# Interface edits in a minibinder against a helix-turn-helix protein

The target was a helix-turn-helix protein.

Target sequence: MSEGQAEKQERAQGEAGESRGALGGGGSGGGGSGGGGSAVGGGGGGRGAGGGSVRLDGGLLRALAHPMRNRIVGLLRVYGPQTATTLAGRLGVNTGATSYHLRQLADAGLVVEDADRGNARDRWWKAAHQGTEFDAAEMLQSEPELALGFLHGIGQTYAENMFRAIDEWQTLEPEWREATLLSDYVFHLTAAELKAMMTEVTAVLDKYRADLTAPMPEGASQVSVQLQAYRRDLG

Starting binder sequence: NYKRYYFIGMIIILADLADDVINKDGSDEDYEVVLEELEELLEELDDAGDKELYKEAYKIKEEFKEKYEEAKQ

Here is the predicted structure of the unmutated complex.
């Protein structure tokens, strides 16, 4: 039974270009360990890696609002199946903490055991879904304090990753230093124009989407692109 | 303050986890994970100088410890 799945996974990897996550606002970046995918952001991977996206309701928000849980799901989406021990190593925490949060995520339906790899001593986990849809307006209406806490947590993660990238800028090879960008823009737009502009930006990013579980191409690195677009106080 | 919203969210989450440990017969290991996270939150709140949220989180921690000790007896 397990052996037939190796052939399926090989074929599914060839379709990676068809997958995209749906992100309706402040997605979470992968934890500070190198900018993996986000539990709230669009997933990488094709159809062969667990079913599509799940909509974030109040129960799932409670499960994902915990920073470690969000990072665990993100890592599983980017790197594929992991154990509590390998996740603990990637996160810089103890295995008891990751084991606990994996069980809580499993109870919420956000991770499942990977039966193809498990044994009596090692339990392997994989993400149940490729991505998570988050409707900020809906969640801020129904559970405002939790949703605000979640969004502030994501913002803090984005800032930490940006500062790490700044700290490491001078250690980059010249071609990577030249390609690295920190920019901001100020526009005078209507809400409709802002939405239209962000749709165009997302379409450009989708052209570069890859199966993150596939082997990295020669000369490539993981690259983070963070987007925050919001109305400013003109005060 | 953007950190204050984050702290409120963490209080809600950790209170739920503490209740789950008590009400679902959580293991000693589960208890220790949640207790450690409550203690970390208290350190962050103390560093931020947020006395109001510190008192709230501290109450949750102390009630959690008391309920867990009673459940073990």
């Amino acid at each position: 039974m397990s052996e037939g799945q190796a052939e399926k996974q090989e074929r599914a990897q060839g379709e990676a270009g068809e997958s995209r996550g749906a992100l309706g606002g402040g997605g979470s970046g992968g934890g500070g360990s190198g900018g993996g995918g986000s539990a709230v952001g669009g997933g990488g991977g094709g159809r062969g890696a667990g079913g599509g996206s799940v909509r974030l309701d109040g129960g799932l928000l409670r499960a994902l609002a915990h920073p470690m849980r969000n990072r665990i799901v993100g890592l599983l989406r980017v790197y594929g199946p992991q154990t509590a021990t390998t996740l603990a190593g990637r996160l810089g925490v103890n295995t008891g903490a990751t084991s606990y949060h994996l069980r809580q995520l499993a109870d919420a339906g956000l991770v499942v055991e990977d039966a193809d790899r498990g044994n009596a001593r090692d339990r392997w986990w994989k993400a149940a879904h490729q991505g998570t849809e988050f409707d900020a307006a809906e969640m801020l209406q129904s559970e405002p304090e939790l949703a605000l806490g979640f969004l502030h947590g994501i913002g803090q993660t984005y800032a930490e990753n940006m500062f790490r990238a700044i700290d490491e800028w001078q250690t980059l090879e010249p071609e990577w230093r030249e390609a690295t960008l920190l920019s901001d823009y100020v526009f005078h737009l209507t809400a409709a124009e802002l939405k239209a502009m962000m749709t165009e930006v997302t379409a450009v990013l989708d052209k570069y989407r890859a199966d993150l579980t596939a082997p990295m191409p020669e000369g490539a690195s993981q690259v983070s692109v963070q987007l925050q677009a919001y109305r400013r106080d003109l005060g | 303050n953007y950190k204050r919203y984050y702290f409120i969210g963490m209080i809600i989450i950790l209170a739920d986890l503490a209740d789950d440990v008590i009400n679902k017969d959580g293991s000693d290991e589960d208890y220790e994970v949640v207790l450690e996270e409550l203690e970390e939150l208290l350190e962050e709140l103390d560093d931020a100088g947020d006395k109001e949220l510190y008192k709230e989180a501290y109450k949750i921690k102390e009630e959690f410890k008391e309920k867990y000790e009673e459940a073990k007896q």

All structures and effects on binding described here were predicted by computer, not measured.

## Binder helices 1 and 2

M10W was likely a setback relative to the starting design. Met10, in binder helix 1, packed against target Pro67, and tryptophan did the same. Binder Ile13 and Leu17 also picked up contacts with target Arg62 and Arg69, respectively, so the contacts did not explain the decline. The rigid indole may have fitted less comfortably than flexible methionine, which was retained.

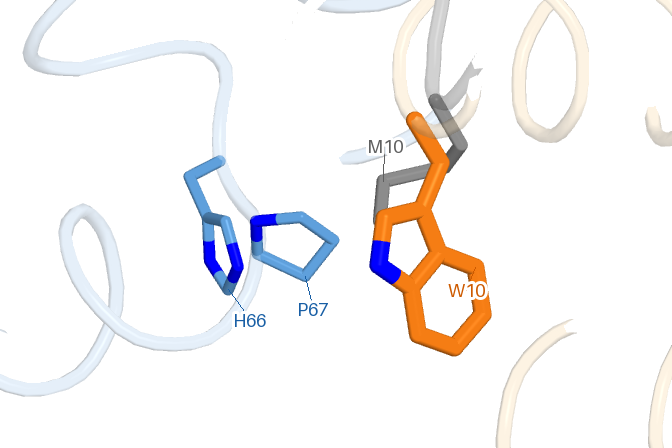
The M10W edit beside target His66 and Pro67, with the old side chain in gray, the new one in orange and target residues in blue. These views use one predicted model apiece and draw its polar contacts as dashes; the text counts only contacts that most of the models share.

For Y6F with E36D, the predicted binding outcome was a gain over the starting design. Phe6 in binder helix 1 lay against target Pro67 and Gly153, as tyrosine had. Neither target residue has a polar side chain, so removing the hydroxyl may have suited this surface. In helix 2, Glu36 had only brushed target Asn94, and the shorter aspartate made no lasting contact. The effects of the two edits could not be separated, and both were carried forward.

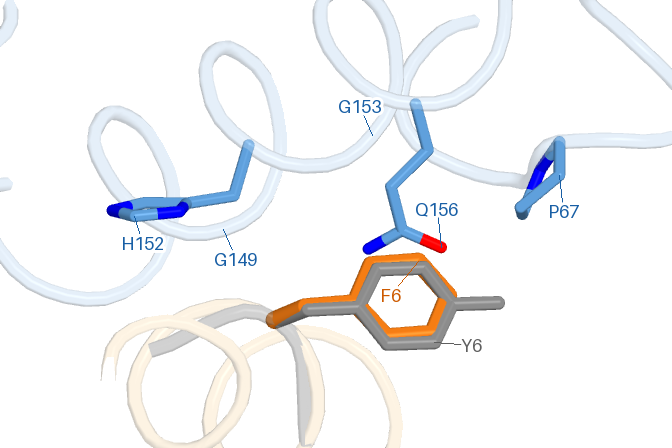
The Y6F edit with target Pro67, Gly149, His152, Gly153 and Gln156.

The binder bearing K3E and V33N was predicted to underperform the best design so far by a wide margin. Lys3, at the start of binder helix 1, had only grazed target Gln156, whereas Val33 in helix 2 had rested on target Ala97 and Tyr100. The mutant could not be placed reliably on the target, so its contacts were unknown. A polar amide at a hydrophobic contact was a plausible cause, although the charge reversal at position 3 may have contributed. Neither edit was kept.

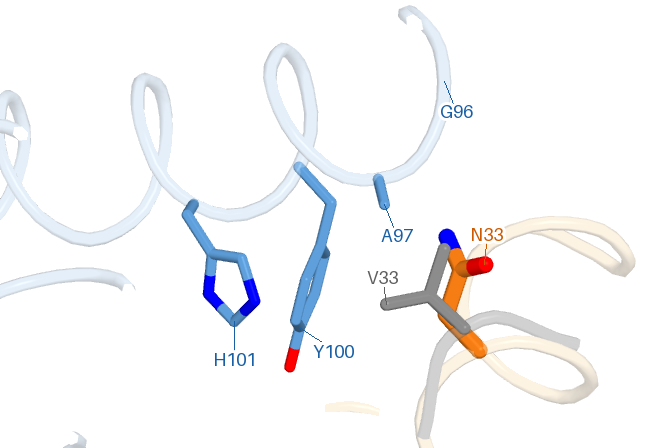
The V33N edit with target Gly96, Ala97, Tyr100 and His101.

In the modelled complex, the mutant with F6Y and I12W bound less favorably than the best design so far. The restored Tyr6 kept the contacts with target Pro67 and Gly153 and added His152. Binder Ile12, also in helix 1, had packed against target Glu145, but tryptophan lay against Arg62 and Leu146 instead. The result was consistent with a preference for phenylalanine at position 6, a poor fit of the bulky indole at position 12, or both. The pair was discarded.

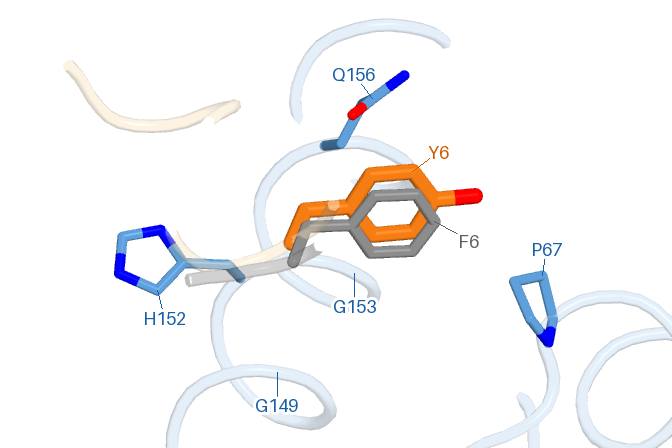
The F6Y edit with target Pro67, Gly149, His152, Gly153 and Gln156.

The next mutant combined D30N and E37I, and its predicted affinity worsened sharply against the best design so far. Both edits removed a carboxylate from binder helix 2. Asp30 had packed on target Tyr100 and formed a salt bridge with Arg103, while Glu37 had hydrogen-bonded to target His66 and His101. No dependable binding arrangement emerged for the mutant. Asparagine cannot form a salt bridge and an isoleucine side chain cannot hydrogen-bond, so either loss could have been responsible. Both acidic residues stayed.

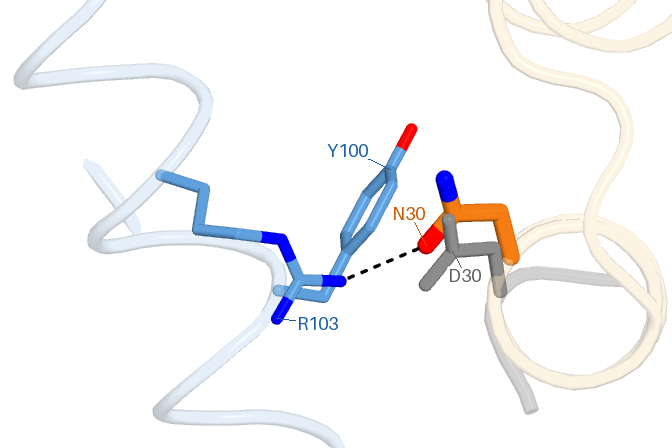
The D30N edit with target Tyr100 and Arg103.

With I13Y and E37A, the complex was predicted to weaken greatly relative to the best design so far. Ile13 in binder helix 1 had sat against target Ala65, His66 and Leu146, where a tyrosine ring may have been too large. Alanine at position 37 could not replace the hydrogen bonds from glutamate to the target histidines. The position of the binder was again too uncertain to assign contacts, and neither edit was adopted.

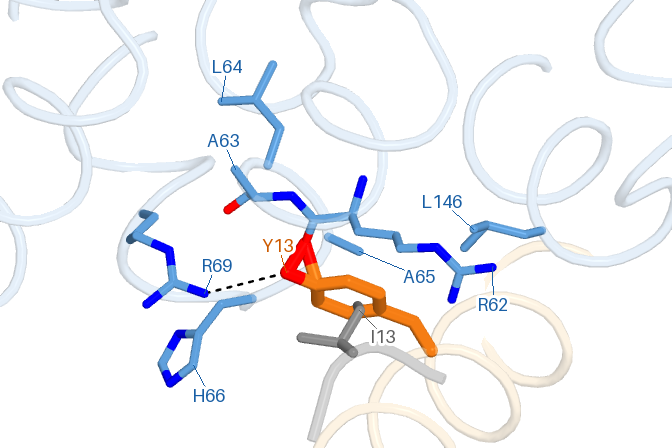
The I13Y edit with surrounding target residues, including Arg62, Ala65, His66 and Leu146.

## Binder helix 3

E69K was likely a wash compared with the best design so far. Neither glutamate nor lysine at this position in binder helix 3 made a persistent contact with the target, which probably explained why a full charge reversal mattered so little. Glu69 was retained.

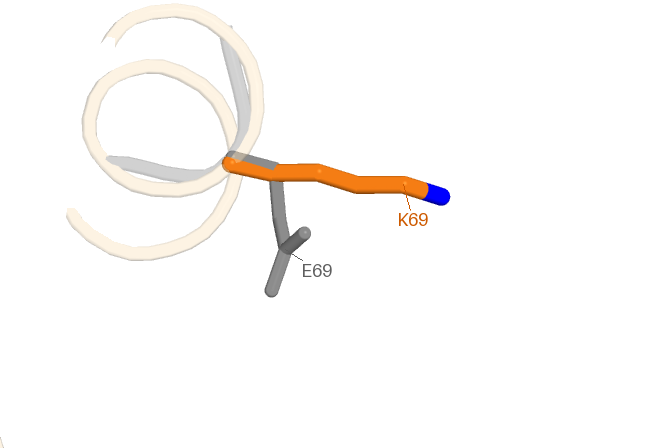
The E69K edit, with the old binder laid onto the new pose and no target residue close enough to be drawn.

For Y58L, the predicted binding outcome was essentially unchanged from the best design so far. The binder shifted on the target, but neither the aromatic ring nor the smaller leucine at this helix 3 position engaged the target consistently. The edit was not carried forward.

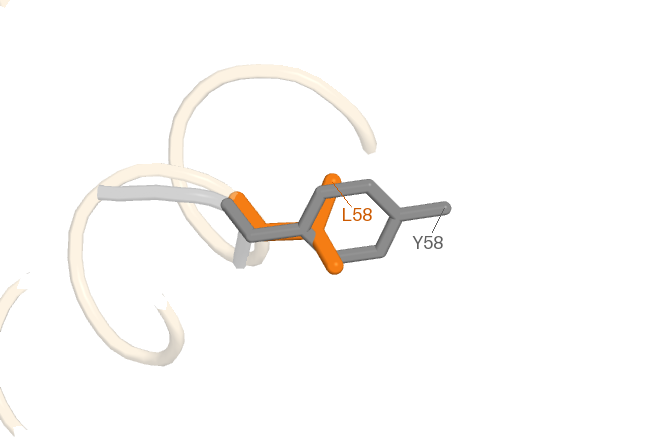
The Y58L edit, with no target residue close enough to be drawn.

## The target-facing side of helix 1

The binder bearing L17V was predicted to underperform the best design so far. Leu17 had packed against target Arg69, whereas the shorter valine touched Tyr100 instead. Giving up the arginine contact may have been costly, and β-branched valine is also less favorable in a helix. Leucine remained in place.

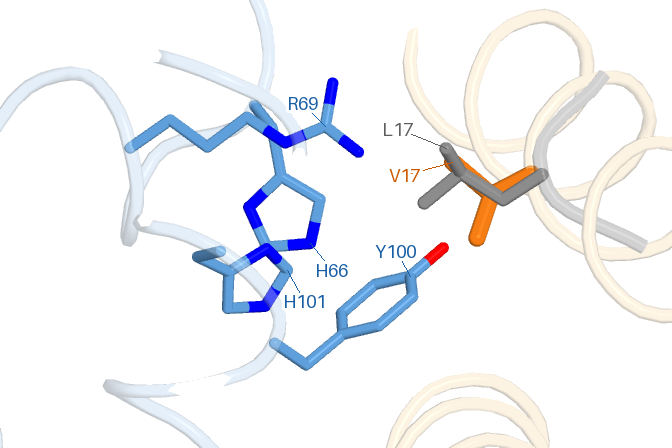
The L17V edit with target His66, Arg69, Tyr100 and His101.

In the modelled complex, the mutant with Y5P and G9M bound more favorably than the best design so far. Binder Gly9 had made only glancing contact with target Glu145, Leu146 and Gly149, while methionine packed against Leu146, Gly149 and Phe150. Pro5 preserved the contacts that tyrosine had made with target Leu148 and His152, and was probably tolerated because it lay in the first turn of the helix. Elsewhere, binder Lys3 settled against target Gln156, and binder Ile13 lost contact with Leu146.

Filling the hydrophobic space beside glycine was a plausible source of the gain, but a contribution from proline could not be excluded. Both edits were carried forward.

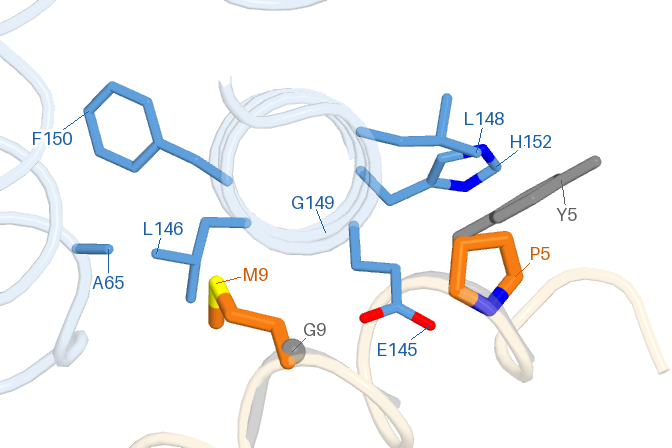
The Y5P and G9M edits with nearby target residues, including Leu146, Leu148, Gly149, Phe150 and His152.

The next edit was L17D, and predicted affinity improved greatly over the best design so far. In that design, binder Leu17 only skimmed a largely polar group of target residues: His66, Arg69, Tyr100, His101 and Gln104. Aspartate formed a salt bridge with Arg69, and a further salt bridge appeared between binder Lys24 and target Asp107. Since valine had fared worse than leucine, the benefit probably came from complementary charge and not simply from a smaller side chain. Asp17 was kept.

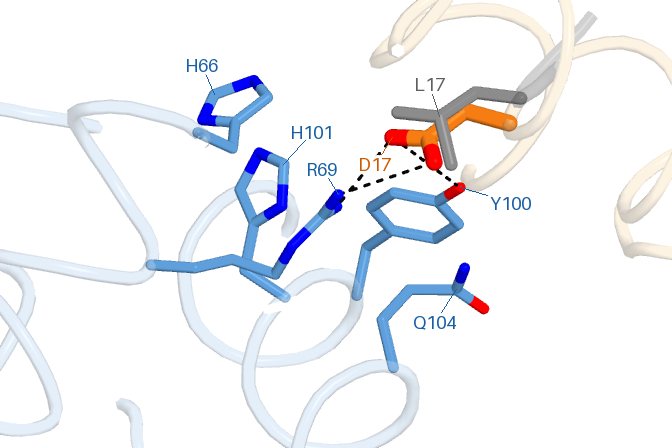
The L17D edit with target His66, Arg69, Tyr100, His101 and Gln104.

## Surfaces around target Arg62, His66 and residues 145–156

With I12R and E37F, the complex was predicted to become much weaker than that of the best design so far. Binder Ile12 had packed against target Glu145 and Leu146, whereas arginine brought a positive charge close to target Arg62. Phe37 rested on target His101 but lacked the hydrogen bonds that glutamate had made to His66 and His101. The salt bridge from binder Lys24 to target Asp107 also disappeared. Charge repulsion and lost polar contacts may both have contributed, and the edits were dropped.

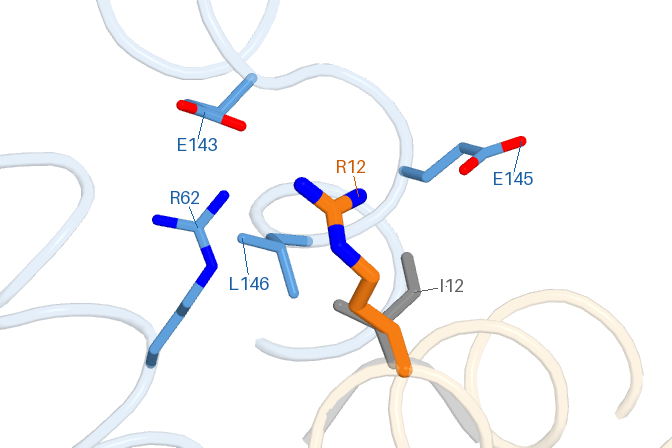
The I12R edit with target Arg62, Glu143, Glu145 and Leu146.

M9D was likely a setback relative to the best design so far. Binder Met9 had packed against target Ala65, Leu146, Gly149 and Phe150. Aspartate still touched Leu146 and Gly149 and hydrogen-bonded to the backbone of Phe150, but no longer reached Ala65. Binder Ile12 also lost its packing on target Glu145 and Leu146, while binder Met10, Glu37 and Glu40 gained contacts with target Ala22 or Leu23.

These new interactions apparently did not offset the cost of placing a charge in a nonpolar site. Because this edit was made alone, it supported a role for methionine here, and Met9 was retained.

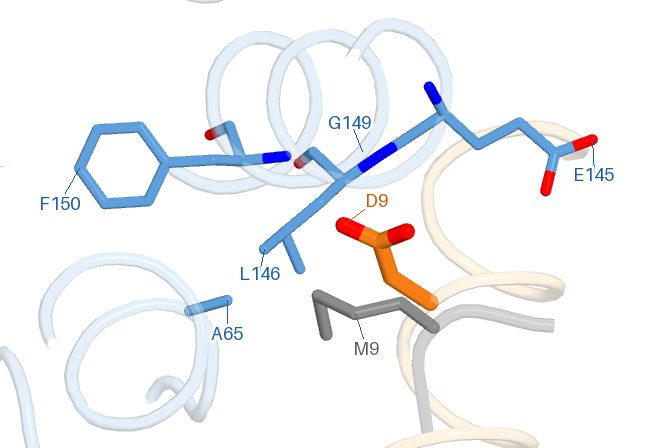
The M9D edit with target Ala65, Glu145, Leu146, Gly149 and Phe150.

For D16N with E37K, the predicted binding outcome was a large loss against the best design so far. Asp16 in binder helix 1 had formed a salt bridge with target Arg62, which asparagine reduced to a packing contact. Lys37 scarcely reached target His66 and made neither of the histidine hydrogen bonds. Both edits made the binder less negative opposite arginine and histidine side chains, a likely reason for the decline, though their shares were unresolved. Neither was kept.

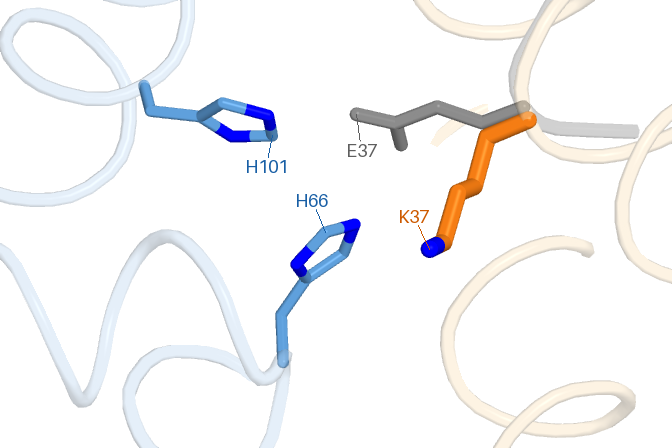
The E37K edit with target His66 and His101.

The binder bearing K3H and E56K was predicted to perform much like the best design so far. Binder Lys3 lay only loosely against target Gln156 in that design, whereas histidine packed on His152 and Gln156 and hydrogen-bonded to His152. Position 56, in binder helix 3, had no stable target contact with either side chain. The added contacts at the edge of the interface brought no clear predicted benefit, and the edits were not adopted.

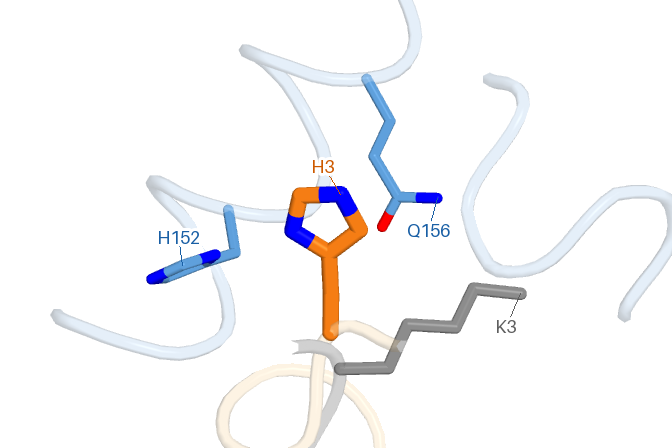
The K3H edit with target His152 and Gln156.

## The complete interface

The best design overall carried Y5P, Y6F, G9M, L17D and E36D. It was predicted to bind far more favorably than the starting design, and its interface was modelled with confidence.

Final binder sequence: NYKRPFFIMMIIILADDADDVINKDGSDEDYEVVLDELEELLEELDDAGDKELYKEAYKIKEEFKEKYEEAKQ

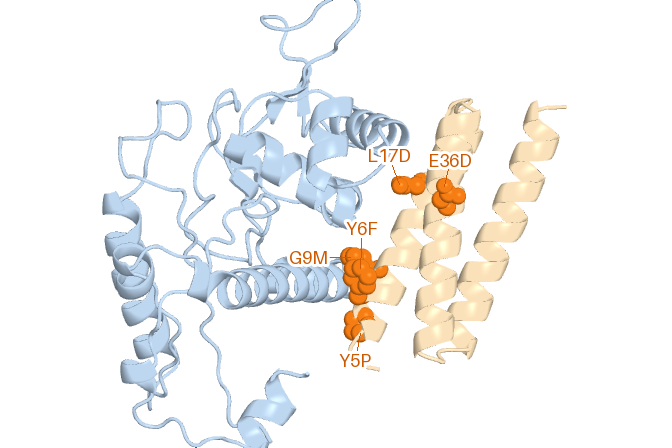
The whole final complex, with the target in pale blue, the binder in pale orange and the side chains that differ from the start as orange spheres.

The predictions favored a nonpolar face along the first part of binder helix 1. Met9 supplied a long, flexible side chain for target Ala65, Leu146, Gly149 and Phe150. Phe6 and Met10 covered target Pro67, Ile12 and Ile13 provided medium-sized aliphatic packing, and Pro5 and Ile8 lay against the target helix bearing Glu145, Leu148 and His152. Added bulk at position 10 and a negative charge at position 9 were disfavored. So were mutants with large residues at 12 or 13, although each included a second edit.

Beyond that face, the predictions favored acidic side chains opposite the target's arginines: binder Asp16 for Arg62, Asp30 for Arg103 and, most clearly, Asp17 for Arg69. Binder Asp20 hydrogen-bonded to target Gln104 and binder Lys24 paired with target Asp107, while binder Val21, Val33 and Val34 packed around target Tyr100. Binder Glu37 bridged target His66 and His101, and every mutant that replaced it was predicted to be far worse, though it was never changed alone.

Edits at the helix 3 positions tested made little predicted difference. Overall, the predictions favored keeping the hydrophobic contacts nonpolar and closely fitted, preserving the carboxylates that faced arginine and histidine, and avoiding positive charge near target Arg62.